User: A tryptophan on a strand sits beside a helical face of mixed hydrophobic and charged residues on this target, a plasmid stabilization protein from Geoalkalibacter subterraneus. How does an 86-residue minibinder meet it?

Target: MAHRIVWSPQALSDVEGIAEYIEQDSPFYARTVVARIVAATRNLVQFPMTGRVVPEMRDFAFREVFAFNYRIIYQVEETVVTIVAVVHGKRLLDTGCDE

Starting binder: NAVRRLLRLAAILIAAGDDEEFYERARDLKEKYSPEEIERKMESVGISLEQLRRLVSRIMSSGDEDSEEARKILVSLFKKLFAALQ

Co-folded model of the target and the binder:
Amino acid sequence: MAHRIVWSPQALSDVEGIAEYIEQDSPFYARTVVARIVAATRNLVQFPMTGRVVPEMRDFAFREVFAFNYRIIYQVEETVVTIVAVVHGKRLLDTGCDE
Amino acid sequence: NAVRRLLRLAAILIAAGDDEEFYERARDLKEKYSPEEIERKMESVGISLEQLRRLVSRIMSSGDEDSEEARKILVSLFKKLFAALQ
Repeated sequence: MAHRIVWSPQALSDVEGIAEYIEQDSPFYARTVVARIVAATRNLVQFPMTGRVVPEMRDFAFREVFAFNYRIIYQVEETVVTIVAVVHGKRLLDTGCDE
Repeated sequence: NAVRRLLRLAAILIAAGDDEEFYERARDLKEKYSPEEIERKMESVGISLEQLRRLVSRIMSSGDEDSEEARKILVSLFKKLFAALQ
């Protein structure tokens, strides 16, 4: 069954900041990265379980897919996939920081 | 600056399926005018920051047809803004 994609305020802000950061160096690359991020999330409409469970989070409902070095963290519910954050891959969520 | 960040993302989302010239115009707009000037002109033609934010969210969240409709509305708003700033 197809799910609806919802972008949390935090995730939208993350993409705005990524675009701002990259555009300082390469407007073309900023467009490429944003396009890849959006495309990756649209794939979740049909295949919400395609991402892996986020290992440093204690809730199995949270999954991630990648666009270049960016982690797209999302939560799967019955009819909705919520994009909760988009973070740079070198920004580790330590497994010991869950509390 | 909320206005500039939102306009940047909106221009990128329009350009994903549109021509390069439109993207360059939108990019130049934020370099040529202050955020206050842009906000003032937006208000004068009836464009709100919240309306833009809602359209951006629709484009990023929706499937092809609904995204395309939102994109067309967003392009129309940018054209109004370009005209108001001329």

Expert: The binder's first two helices lie against the target's helical face, while helix 4 reaches target Trp7. Every structure here is computed, and every binding outcome is inferred from those models without measurement. Each round makes substitutions in the parent, the best binder so far.

User: What does Y23M+M60R do?

Expert: Binder Tyr23 hydrogen-bonds to target Glu23 and rests on Arg31, while binder Met60 nestles among target Trp7, Leu12 and Val15. The variant is predicted to bind far worse. No reliable pose emerges; a charge in that hydrophobic patch is a plausible cause, though losing the tyrosine may also matter.

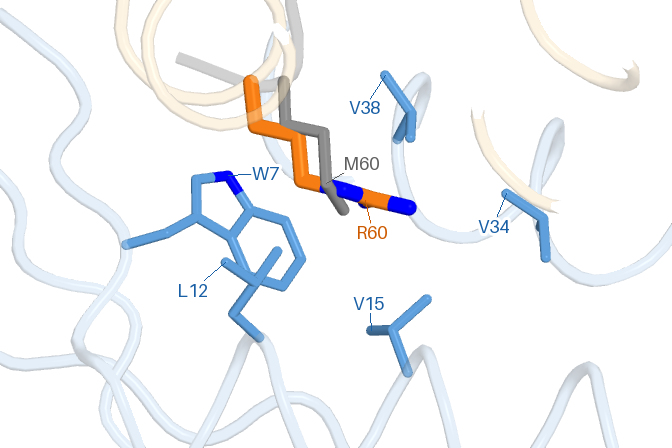
M60R is overlaid on the parent's pose, with the old side chain gray, the new one orange, and target residues including Trp7, Leu12 and Val15 blue. Dashes in these pictures mark polar contacts in a single prediction; some don't hold up in repeat predictions, and the text doesn't count them.

User: And E20Q+M60L?

Expert: Binder Glu20, on helix 2, forms a salt bridge with target Arg31, and binder Met60 supplements its packing with a backbone hydrogen bond to target Trp7. Predicted affinity decreases. Glutamine offers a hydrogen bond in place of the bridge, and leucine packs only against target Trp7, perhaps lacking methionine's reach.

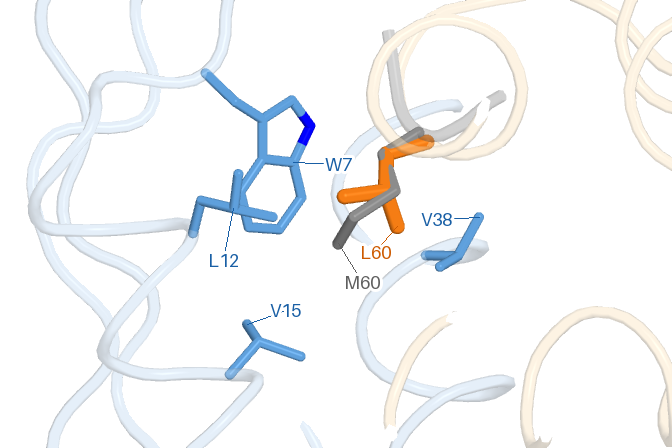
M60L is shown with target Trp7, Leu12, Val15 and Val38.

User: What about L9R+S62N?

Expert: Binder Leu9, on helix 1, lies against target Val15, Glu16 and Val34; the binder's loop residue Ser62 makes a backbone hydrogen bond to target Arg42. The pair is computed to be strongly unfavorable. The binder has no dependable placement, possibly because arginine's charge suits the two valines poorly.

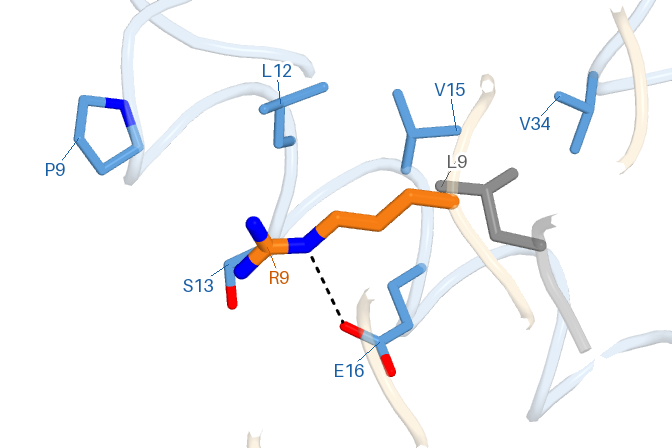
L9R appears among target residues including Val15, Glu16 and Val34.

User: How does A15L+M60H fare?

Expert: Binder Ala15 only grazes target Arg31, whereas binder Met60 occupies the patch beside target Trp7. This is expected to hurt greatly. The pose becomes uncertain, and I suspect polar histidine is a poor substitute for flexible, hydrophobic methionine, although leucine's bulk could contribute.

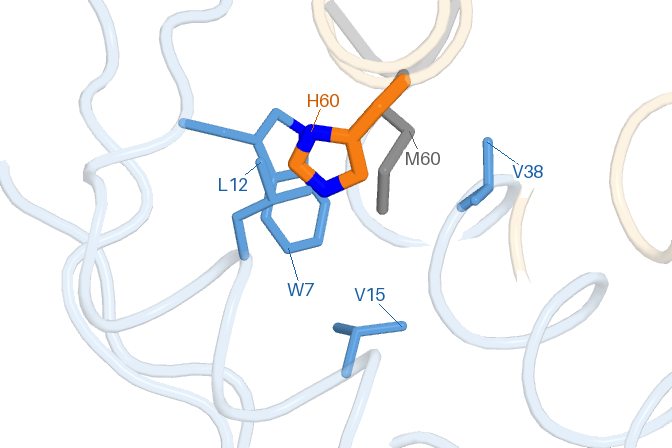
M60H is overlaid on the parent's pose beside target Trp7, Leu12, Val15 and Val38.

User: What happens with L6F+R8E?

Expert: Binder Leu6 brushes target Glu16. Binder Arg8 lies across target Ala19 and forms salt bridges with the target's Glu20 and Glu23. The design is predicted to bind worse. Phenylalanine stays peripheral, while the new glutamate loses both bridges and sits near target Glu23, suggesting repulsion. Binder Tyr23 also loses its hydrogen bond.

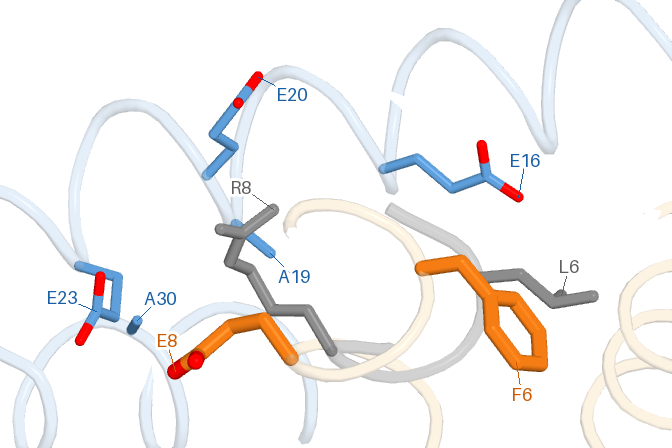
R8E+L6F is shown with target Glu16, Ala19, Glu20 and Glu23.

User: And L6A+S57A+S61A?

Expert: Binder Leu6 is marginal. On helix 4, Ser57 has no lasting contact and Ser61 hydrogen-bonds to the backbone of target Ile5. Predicted affinity increases, making this the parent. Binder Ala61 packs against target Ile5, and binder Arg53 gains packing with target Leu12 and a salt bridge to Glu16, though binder Met60 loses its backbone bond. Small, helix-favoring alanines may let helix 4 settle better, but none can be credited alone.

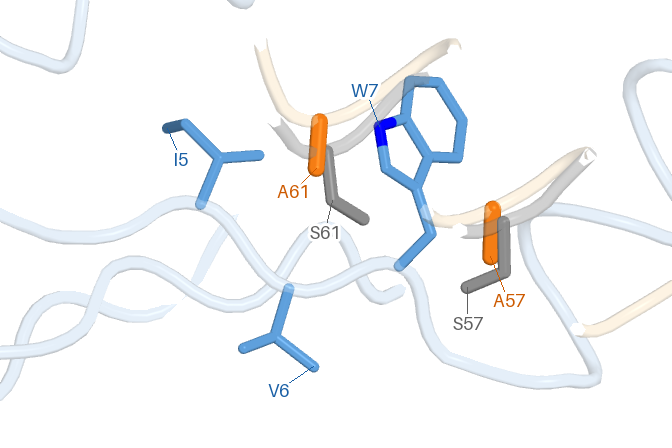
S61A+S57A appears beside target Ile5, Val6 and Trp7.

User: What does R5M+L13P+E20H do?

Expert: Binder Arg5 pairs with target Glu20, binder Glu20 pairs with target Arg31, and binder Leu13 skims target Val34 and Val38. Predicted affinity decreases sharply. There is no trustworthy pose to inspect, but proline probably disrupts helix 1, and two salt-bridging side chains disappear with it.

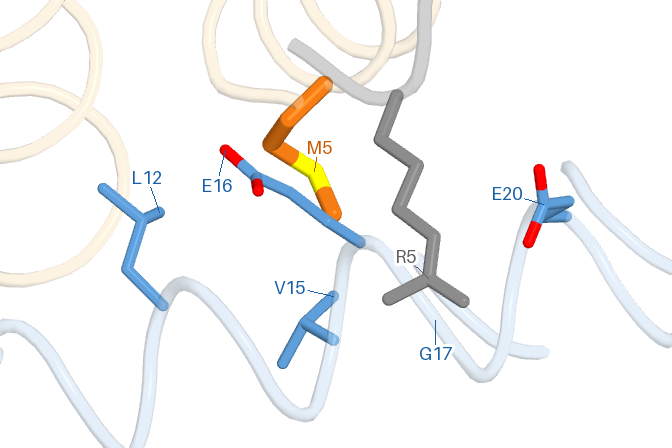
R5M is overlaid on the parent's pose near target Glu16 and Glu20.

User: How about G63D+S76E?

Expert: The binder's loop residue Gly63 just reaches target Arg42, and its Ser76, on helix 5, makes no consistent contact. The combination is computed to be unfavorable. Neither acid gains a firm partner, while binder Leu9 slips off target Val15 and Val34. The local contacts do not explain that shift.

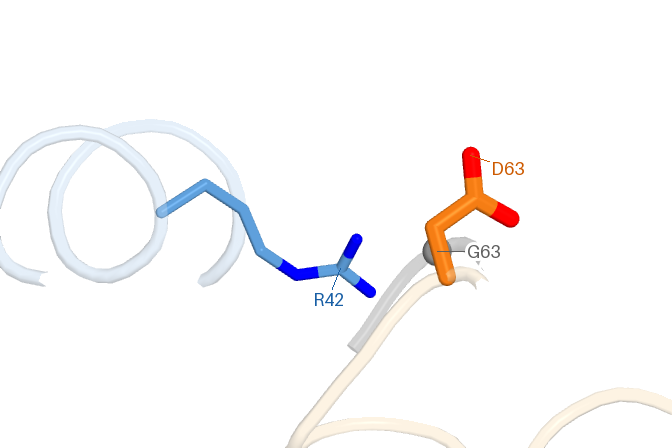
G63D is shown with target Arg42.

User: What comes of A6D+Y23I+R53K?

Expert: Binder Ala6 lies near target Glu16, and binder Tyr23 bonds to target Glu23. Binder Arg53 engages the target's Pro9 backbone, Leu12 and Glu16. This variant is predicted to bind much worse. No convincing complex forms, so the cause is unclear: aspartate could repel target Glu16, and isoleucine cannot replace tyrosine's hydrogen bond.

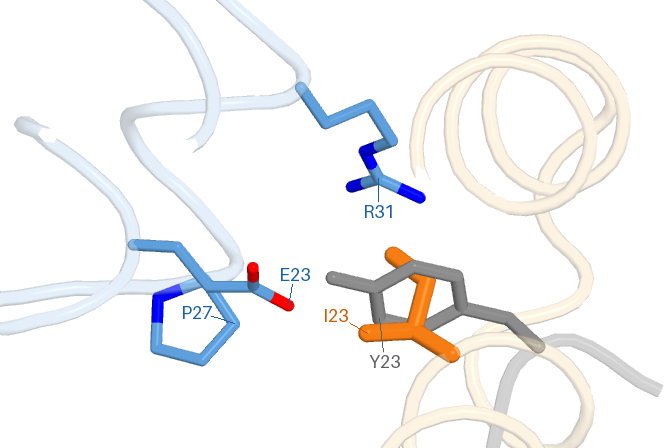
Y23I appears with target Glu23, Pro27 and Arg31.

User: And S48T+S62T+G63D?

Expert: All three sit in binder loops: Ser48 has no regular partner, Ser62 makes a backbone bond to target Arg42, and binder Gly63 grazes that arginine. Together they are expected to hurt. Threonine keeps the bond and aspartate adds a salt bridge to target Arg42, but binder Arg5 and Arg8 lose packing. The gain at the loop may come at helix 1's expense.

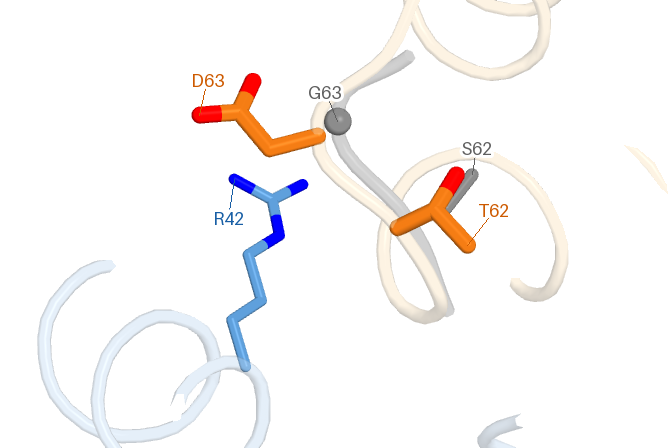
S62T+G63D is shown beside target Arg42.

User: What about I12D+M60L?

Expert: Binder Ile12, on helix 1, rests against target Arg31 and Val34; in this parent, Met60 covers target Trp7, Val15 and Val38. Predicted affinity decreases greatly. Aspartate makes only glancing contacts, and leucine misses target Val15 despite restoring the backbone bond to Trp7. Weaker hydrophobic packing at both places is the likely cost.

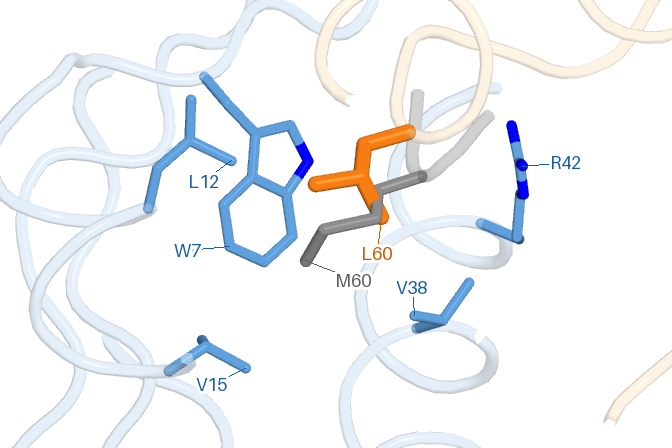
M60L appears among target Trp7, Leu12, Val15 and Val38.

User: How does A6Y+R8Y+S62E compare?

Expert: Binder Ala6 hardly contacts target Glu16, binder Arg8 bridges target Glu20 and Glu23, and binder Ser62 bonds to target Arg42. The set is computed to be unfavorable. Both tyrosines find packing, and binder Tyr8 hydrogen-bonds to target Glu23, but the salt bridges from binder positions 5 and 8 vanish, as does the loop's bond. Aromatic contact apparently fails to compensate.

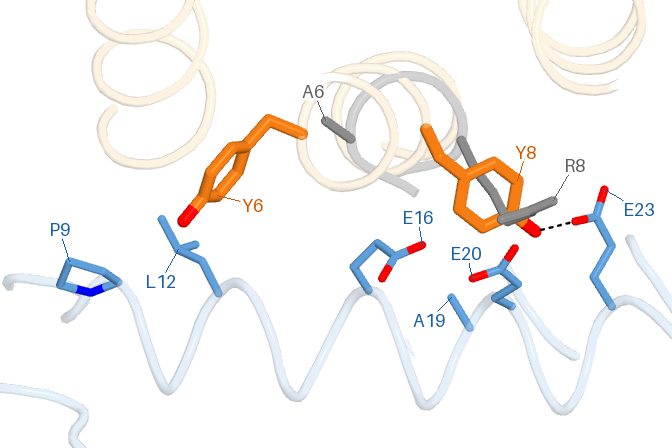
R8Y+A6Y is shown with target Leu12, Glu16, Glu20 and Glu23.

User: What happens with I12R+K30L+R53K?

Expert: Binder Ile12 sits on target Arg31 and Val34, binder Lys30 now only skirts target Glu23, and binder Arg53 holds target Pro9, Leu12 and Glu16. This is expected to hurt badly. The new arginine leaves target Val34 and pairs with Glu23, while binder Arg8 loses target Glu20. Binder Lys53 keeps only its packing. One new bridge seems too little to offset these losses.

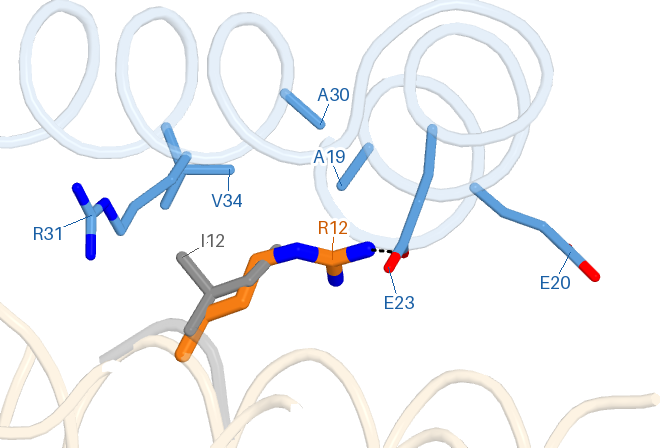
I12R appears with target Ala19, Glu23, Arg31 and Val34.

User: And R8K+I12L?

Expert: Binder Arg8 spans target Glu20 and Glu23, and binder Ile12 contacts target Arg31 and Val34. The variant is predicted to bind worse. Lysine bridges only target Glu23, and leucine trades target Val34 for Ala30. Charge and hydrophobicity are preserved, so shape probably matters, including arginine's broad, forked tip.

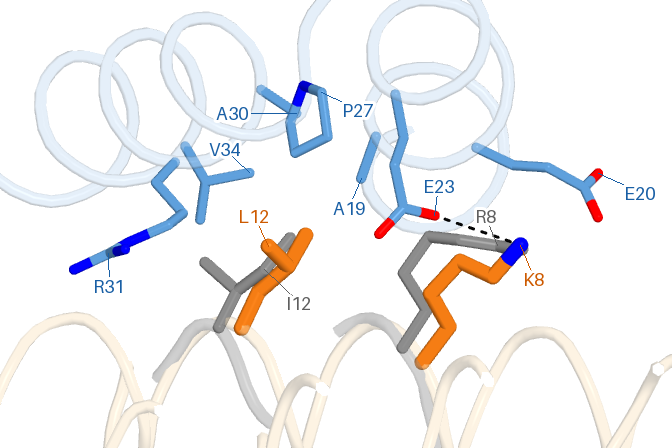
I12L+R8K is shown with target Glu20, Glu23, Ala30, Arg31 and Val34.

User: What does Y33H+V56M do?

Expert: The binder's Tyr33, in a loop, has no persistent contact, and its Val56, on helix 4, scarcely reaches target Leu12. The pair is computed to be favorable and is carried forward. Methionine packs against target Leu12, and binder Met60 regains its backbone bond to target Trp7. Since histidine finds no partner, methionine's length is the likelier explanation, though it is not tested alone.

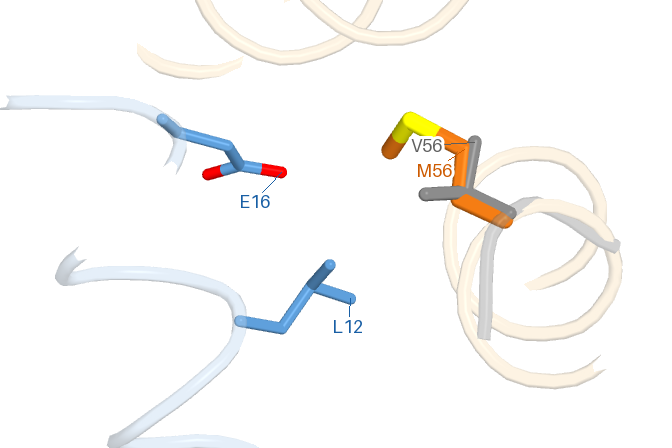
V56M appears beside target Leu12 and Glu16.

User: How about A15W+M56W?

Expert: Binder Ala15 lightly touches target Arg31, and binder Met56 lies on target Leu12. Predicted affinity decreases steeply. Binder Trp15 gains target Pro27, Phe28 and Arg31, and binder Trp56 retains target Leu12, yet the binder's Arg5, Arg8 and Leu9 each lose a packing partner. The large rings may displace helix 1.

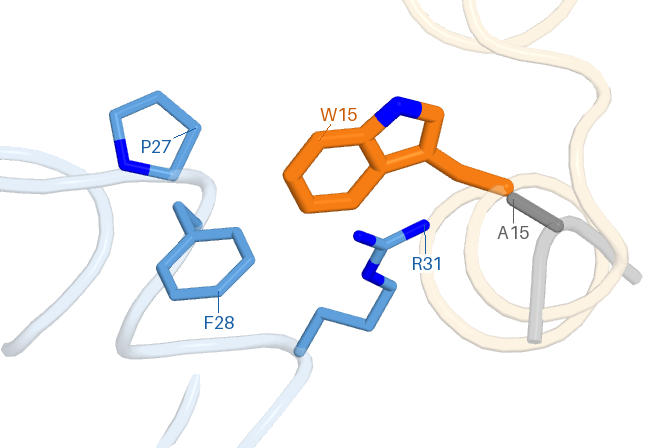
A15W is shown with target Pro27, Phe28 and Arg31.

User: What comes of L9Y+M56W+M60V?

Expert: Binder Leu9 meets target Val15, Glu16 and Val34, while the binder's Met56 and Met60 together cover target Trp7, Leu12, Val15 and Val38. The result is predicted to bind far worse. Tyrosine loses target Val34, valine loses target Leu12 and Val15, and tryptophan adds no partner. The hydrophobic surfaces probably fit together less closely.

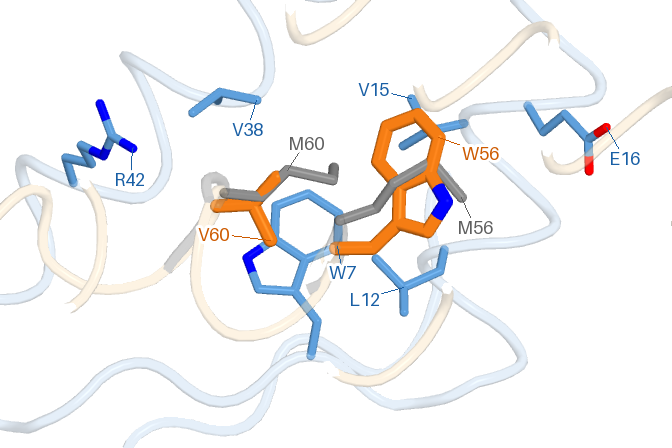
M60V+M56W appears among target Trp7, Leu12, Val15 and Val38.

User: And K30L+S62T?

Expert: In this parent, binder Lys30 only brushes target Glu23, as binder Ser62 does target Arg42. The pair is expected to help and becomes the parent. Neither new residue makes a firm contact. Binder Arg27 gains a salt bridge to target Glu23 and binder Ala15 a backbone bond to target Arg31, while binder Ile59 loses its bond to target Arg42. The benefit seems indirect and may depend on context, since each substitution also occurs in an earlier unfavorable combination.

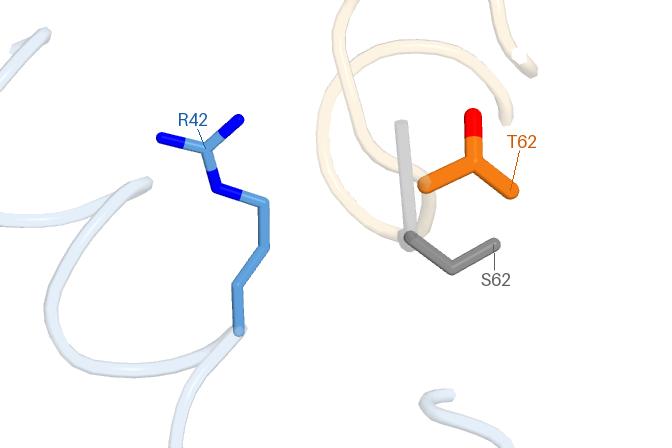
S62T is shown beside target Arg42.

User: Which design is best overall?

Expert: The one carrying L6A+K30L+Y33H+V56M+S57A+S61A+S62T, which is predicted to bind far better than the start and has a confidently modelled interface.

Final binder: NAVRRALRLAAILIAAGDDEEFYERARDLLEKHSPEEIERKMESVGISLEQLRRLMARIMATGDEDSEEARKILVSLFKKLFAALQ

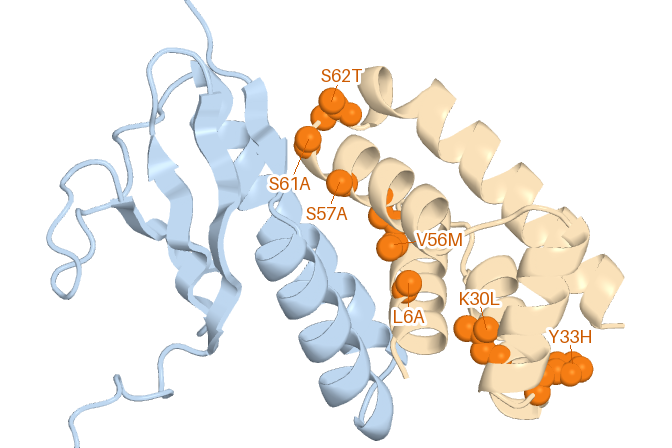
The final complex shows the target in pale blue, the binder in pale orange, and side chains that differ from the start as orange spheres.

User: So what does this target want from a binder?

Expert: The predictions favor closely fitted hydrophobic side chains bordered by arginines, although every round combines substitutions, so individual preferences are inferred. On binder helix 4, that means flexible Met60 against target Trp7, Leu12, Val15 and Val38, binder Met56 on target Leu12, and small binder Ala61 beside target Ile5. On helix 1, the binder's aliphatic Leu9 and Ile12 cover target Val15 and Val34.

Around that core, binder Arg8 pairs with target Glu20 and Glu23, binder Arg53 with target Glu16, and the binder's Arg27 and Tyr23 offer target Glu23 a salt bridge and a hydrogen bond.

The models disfavor variants with charge at binder positions 9, 12 or 60, shorter branched residues at 60, tryptophan at 56, lysine replacing arginine at 8 or 53, or proline within helix 1. They also disfavor contacts gained at the rim when helix 1 loses its packing in exchange.